# Designing a minibinder against 4-hydroxy-4-methyl-2-oxoglutarate aldolase

The target is a bacterial 4-hydroxy-4-methyl-2-oxoglutarate aldolase.

Target sequence: MKRLNTTDLCDDFILELKVATPIGFKDYGNRKSFYGKIVTLKVLENNPLIRKTLSEPGHGKVLVVDGSNSYRCALMGDNIAKLALKNGWEGVIIYGAIRDSVEIGKLDIGVKATHLIPIKSGKEELGEKNISLHFAGIEFIPDQYVYCDEDGIVVSRRNYG

Starting binder sequence: QEFSAFSGSEAAIIMAEMRELLNAEGLNFSDEQMDELFDEYDDWFDDDGFTVEEFVDIYLLLR

The predicted pose of the binder on its target:
Amino acid sequence: MKRLNTTDLCDDFILELKVATPIGFKDYGNRKSFYGKIVTLKVLENNPLIRKTLSEPGHGKVLVVDGSNSYRCALMGDNIAKLALKNGWEGVIIYGAIRDSVEIGKLDIGVKATHLIPIKSGKEELGEKNISLHFAGIEFIPDQYVYCDEDGIVVSRRNYG
Amino acid sequence: QEFSAFSGSEAAIIMAEMRELLNAEGLNFSDEQMDELFDEYDDWFDDDGFTVEEFVDIYLLLR
């Protein structure tokens, strides 16, 4: 996948973009620049739906998870990140916690999350799939496109790839 | 930790399946290697509910 810089996209297409507020997302995956079609989940302190979604073919897609920024447990560790890589996901954006950051940092996949917590999430399969998410001052809408790099996160209806 | 998620007979069935999947890819692991791989799979199952096929596929991809 060829790199698309968020700065260049903003310079060229600012009227088409929504730019995420910098609320503390950090890059944990070895792929710092990634983009794709948005798939959404909203979950609270459980990850079975995340695992099931990342088990599906993910080429050209980015999973965006609204975990309500919970500080109580991690929604993803290295095993789930490896599953996403195996299935071709470009990346995962988690409004919430992950764990196993050293191992995730070795994987050629995009992983943005707001914090780290070493406690695993629950096993109840609860959540909502394919809904619009609201965090970082913008909407993440299924089937639109998200673009990520070291400078930030932007969303557009348009595929610039 | 503690105990395996599987009984001895369940573990034997799973290890046979794992060996079959690996053999289909030309990998002939020793009993010790299979024991180590099973222990890792047991953790993946206990933590995240992975099937043995999912685990082996990921292992083969990333090895």

All structures and outcomes here are computed predictions, untested by experiment.

## Design 1

What happens when the starting binder takes the substitution E to M at position 54, in helix 3?

Result: Predicted affinity falls sharply, and the starting design remains the incumbent, the best so far. The binder's E54 forms a salt bridge with the target's R51. Uncharged methionine cannot do this, which may be why the variant has no reliable placement on the target.

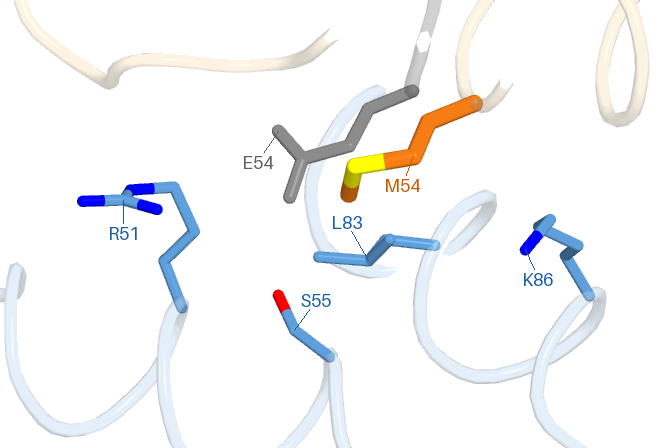
E to M at position 54, with the old side chain in gray, the new one in orange and target residues R51, S55, L83 and K86 in blue. In every panel, a dashed line is a polar contact in that particular model; some don't hold up in repeat predictions, and the text doesn't count them.

## Design 2

How does the binder fare with D to W at position 48, in helix 2?

Result: It ranks lower than the incumbent. The binder's D48 hydrogen-bonds to target N47, makes a backbone hydrogen bond with target R51 and rests against target I80. The variant's position is uncertain, but a bulky indole probably fits poorly where a short, polar side chain sat.

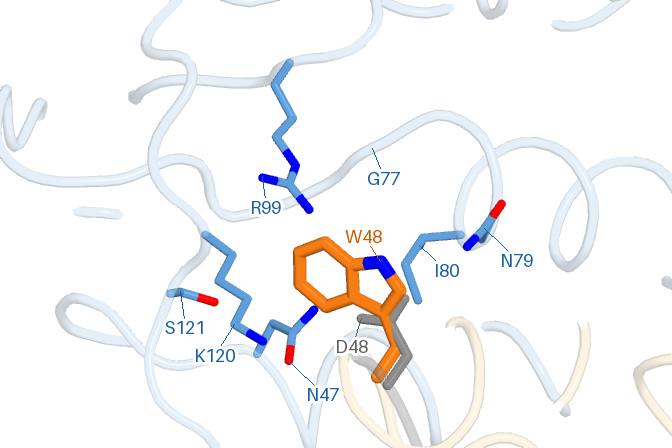
D to W at position 48, shown with target residues including N47, N79 and I80.

## Design 3

What is the effect of D to E at position 46, also in helix 2?

Result: Computed binding goes down, so the aspartate stays. The binder's D46 shares a backbone hydrogen bond with target K123, while the variant's contacts cannot be assigned with confidence. Glutamate keeps the charge and adds only a methylene, and the known contact does not explain the loss.

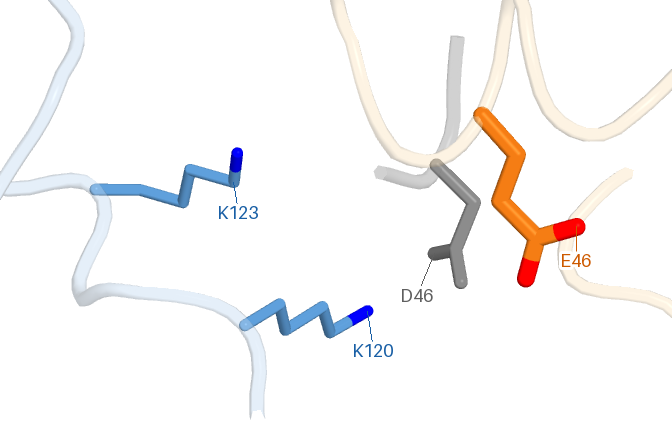
D to E at position 46, with the target's K120 and K123.

## Design 4

Where does a design rank with F to W at position 50, in the loop between helices 2 and 3?

Result: It scores far below the incumbent. The binder's F50 nestles against the target's N79, I80 and L83, whereas the tryptophan variant finds no dependable binding position. The larger ring system may not fit this partly hydrophobic patch.

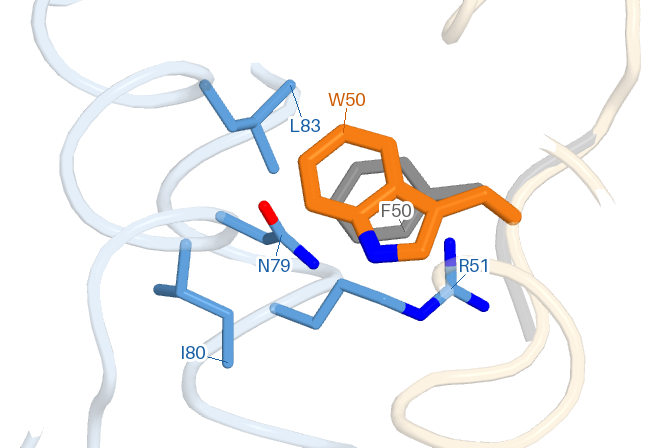
F to W at position 50, among target residues R51, N79, I80 and L83.

## Design 5

What follows from E to Y at position 54?

Result: The modelled interaction gets much weaker, and the incumbent stands. Tyrosine can form hydrogen bonds but lacks the charge that pairs binder E54 with target R51. That loss is a likely cause, though the new complex is too uncertain to interpret.

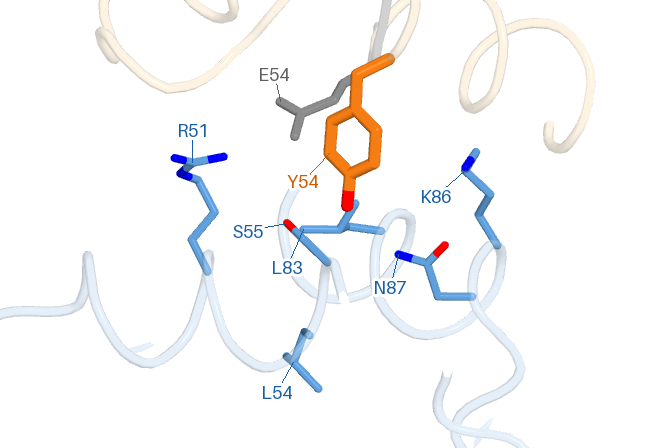
E to Y at position 54, with the variant laid onto the earlier design's pose near target R51, S55, L83 and K86.

## Design 6

How does L to F at position 62, near the end of helix 3, compare?

Result: This design ranks higher and becomes the incumbent. Binder L62 touched only K82 of the target, while F62 also reaches its L85 and L107. Target K82 also gains contact with binder I58 and loses it with binder W44. The ring plausibly helps by covering hydrophobic surface that leucine missed.

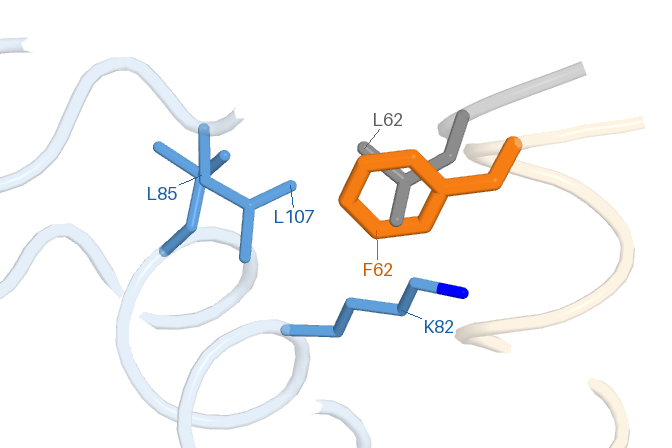
L to F at position 62, with target residues K82, L85 and L107.

## Design 7

With F62 carried forward in the binder, what does E to K at position 54 do?

Result: Predicted affinity falls steeply, and the substitution is dropped. In the incumbent, E54 pairs with target R51 and hydrogen-bonds to target S55. Lysine reverses the charge and probably repels the arginine, although the variant cannot be placed reliably.

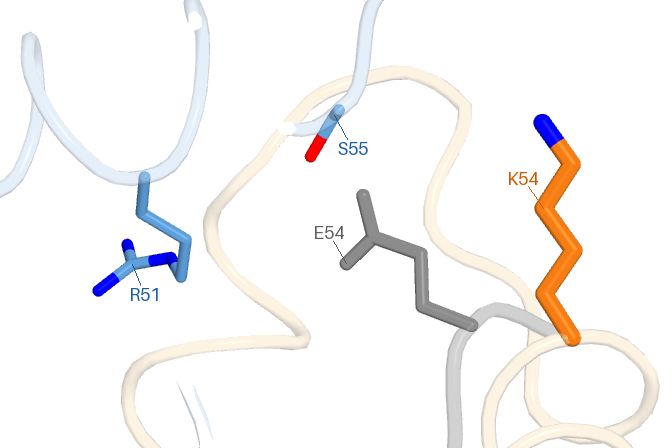
E to K at position 54, beside the target's R51 and S55.

## Design 8

What about E to R at position 54?

Result: The design ranks far lower, so the glutamate is kept. No trustworthy arrangement emerges to replace the contacts of binder E54 with target R51 and S55. Neutral and positive replacements alike fare badly, suggesting that the negative charge itself matters.

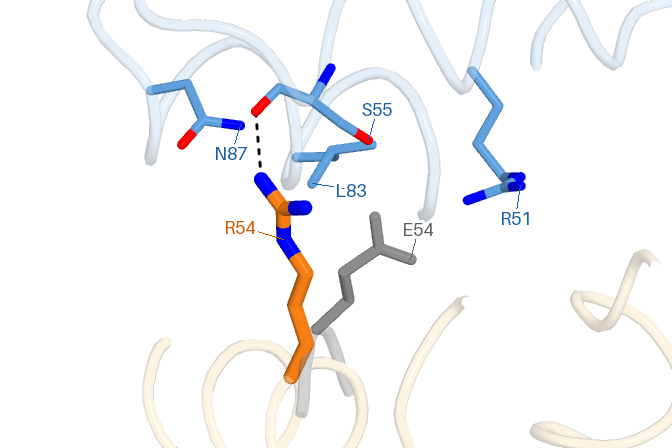
E to R at position 54, with target residues R51, S55, L83 and N87.

## Design 9

How does the binder respond to F to Y at position 50?

Result: Computed binding goes down a long way, leaving the incumbent in place. Its F50 lies against the target's R51, N79, I80 and L83. Tyrosine adds only a hydroxyl, yet the binding geometry becomes uncertain. The site may have little tolerance for extra bulk or polarity.

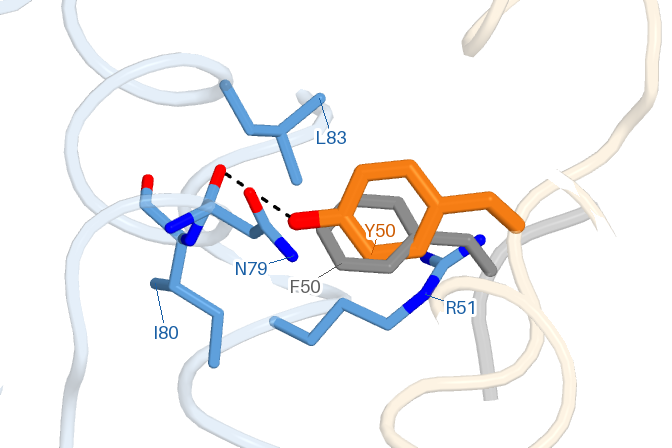
F to Y at position 50, with the target's R51, N79, I80 and L83.

## Design 10

What comes of L to F at position 61, in helix 3?

Result: Predicted affinity rises, and this design takes over as the incumbent. Both side chains lean on target K86, but a flat ring may cover the lysine's hydrocarbon stem better. Binder W44 regains contact with target K82 as binder I58 loses it, binder D57 leaves target K86, and the salt bridge from binder E54 to target R51 drops out. These mixed shifts do not clearly explain the gain.

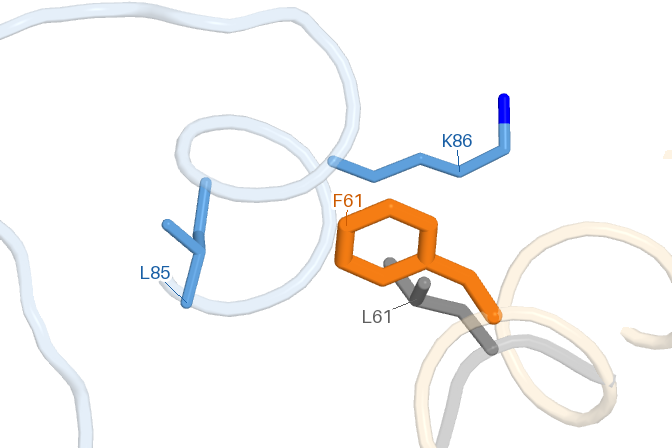
L to F at position 61, next to target residues L85 and K86.

## Design 11

Starting from the binder with F61 and F62, how does F to Y at position 61 score?

Result: It scores about level with the incumbent, which is retained. Binder Y61 keeps the phenylalanine's contact with target K86 and adds target L85, to no clear advantage. Either ring seems acceptable here.

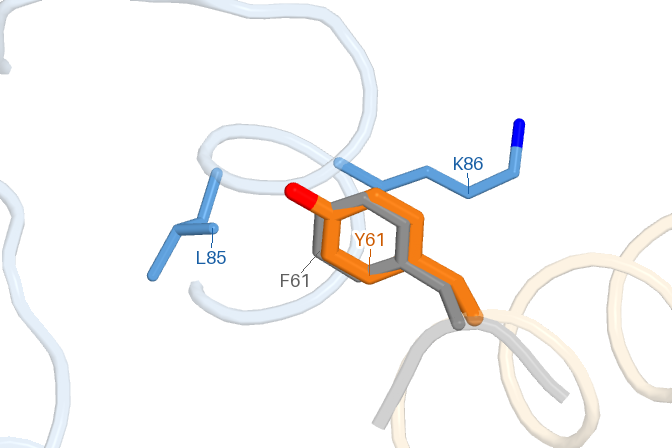
F to Y at position 61, with the target's L85 and K86.

## Design 12

What does F to D at position 61 bring?

Result: The modelled interaction gets weaker, so the phenylalanine stays. Binder D61 replaces the ring's contact with a salt bridge to target K86, and binder E54 pairs again with target R51. Binder I58 shifts from target K86 to target K82, which loses contact with binder W44. The added charge pairs apparently fail to make up for the lost nonpolar contact.

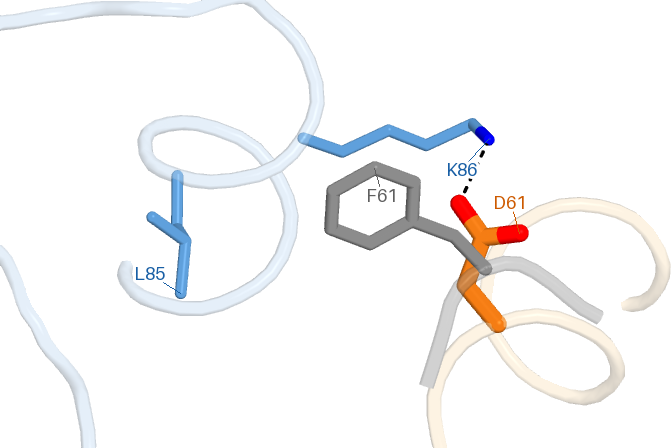
F to D at position 61, alongside target L85 and K86.

## Design 13

Where does F to Q at position 50 leave the design?

Result: It lands far below the incumbent and is set aside. Binder F50 contacts target R51, N79, I80 and L83, whereas glutamine only grazes the arginine. The binder's I58 and F62 also part from target K86 and L107, respectively. A backbone hydrogen bond from binder D46 to target K120 and a salt bridge from binder E54 to target R51 appear, but seemingly cannot replace a snugly fitting ring.

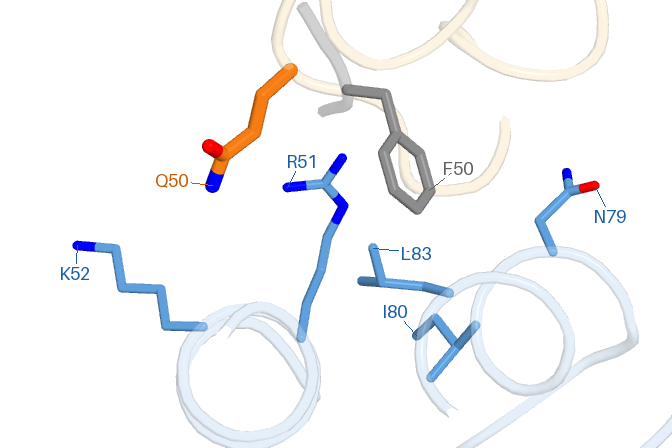
F to Q at position 50, with target residues R51, K52, N79, I80 and L83.

## Design 14

How does I to V at position 58, in helix 3, affect the ranking?

Result: The design ranks higher and is the new incumbent. Binder I58 touched target L83 and K86, while the smaller V58 sits against target K82 and L83. Backbone hydrogen bonds form from binder D46 to target K120 and from binder G49 to target R51, and binder D48 hydrogen-bonds to target N79. Trimming the side chain may let the binder settle closer.

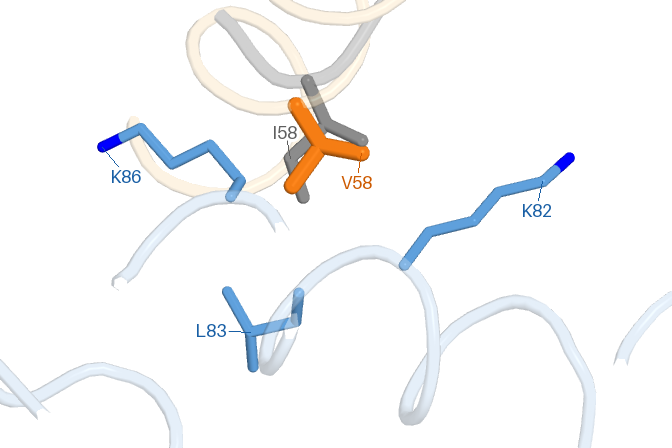
I to V at position 58, with the target's K82, L83 and K86.

## Design 15

With V58 now in the binder, what is the effect of W to H at position 44, in helix 2?

Result: Computed binding goes down sharply, and the incumbent holds. Binder W44 hydrogen-bonds to target N79 and lies against both it and target K82, but histidine merely brushes the asparagine. Salt bridges from binder D46 to target K120 and from binder D47 to target R99 vanish, as does binder V58's contact with target K82. The smaller ring probably lacks the reach to steady this helix on the target.

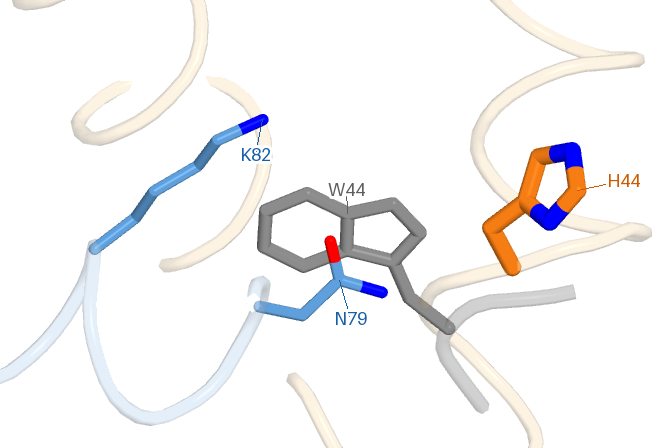
W to H at position 44, with target residues N79 and K82.

## Design 16

What happens with E to R at position 2, in the binder's N-terminal loop?

Result: Predicted affinity is essentially unchanged, and the substitution is not kept. Binder E2 has no consistent contact with the target. The arginine comes near the like charge of target K120 at no evident cost, perhaps because the chain end is flexible.

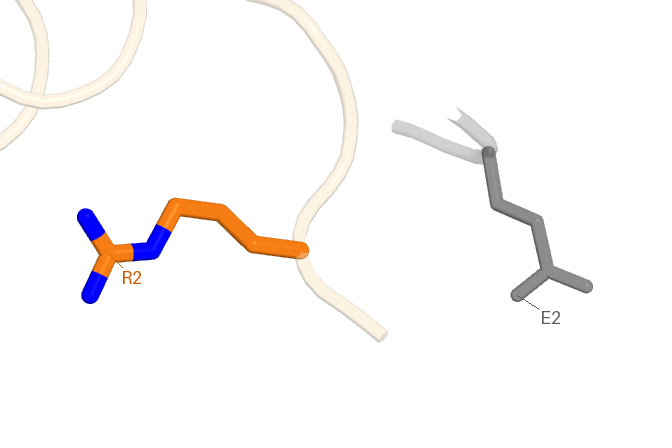
E to R at position 2, with the old binder laid onto the new pose and no target residue near enough to draw.

## The final design

Design 14 is the best overall and ranks far above the start. It combines I to V at position 58 with L to F at positions 61 and 62. Its interface is confidently predicted and includes the salt bridge between binder E54 and target R51.

Final binder sequence: QEFSAFSGSEAAIIMAEMRELLNAEGLNFSDEQMDELFDEYDDWFDDDGFTVEEFVDVYLFFR

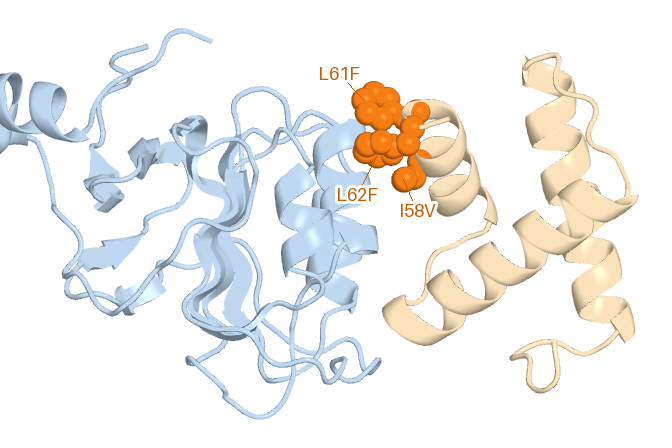
The whole final complex, with the target in pale blue, the binder in pale orange and side chains that differ from the start as orange spheres.

## What this target wants from a binder

The predictions favor acidic side chains facing the target's basic and polar residues. In the final design, binder D46 pairs with target K120 and K123, binder D47 with target R99 and K120, and binder E54 with target R51, while binder D48 hydrogen-bonds to target N47 and N79.

They also favor well-sized nonpolar groups along the target helix that carries N79 through K86. On the binder, that means tryptophan at 44, phenylalanine at 50, compact valine at 58, phenylalanine or tyrosine at 61, and phenylalanine at 62, reaching target L85 and L107.

Predicted binding suffers when binder position 54 loses or reverses its charge, 46 is lengthened, 48 takes a bulky ring, 44 takes a smaller one, or 50 becomes larger or more polar. Trading the ring at 61 for a salt bridge is also disfavored, even on this positively charged surface.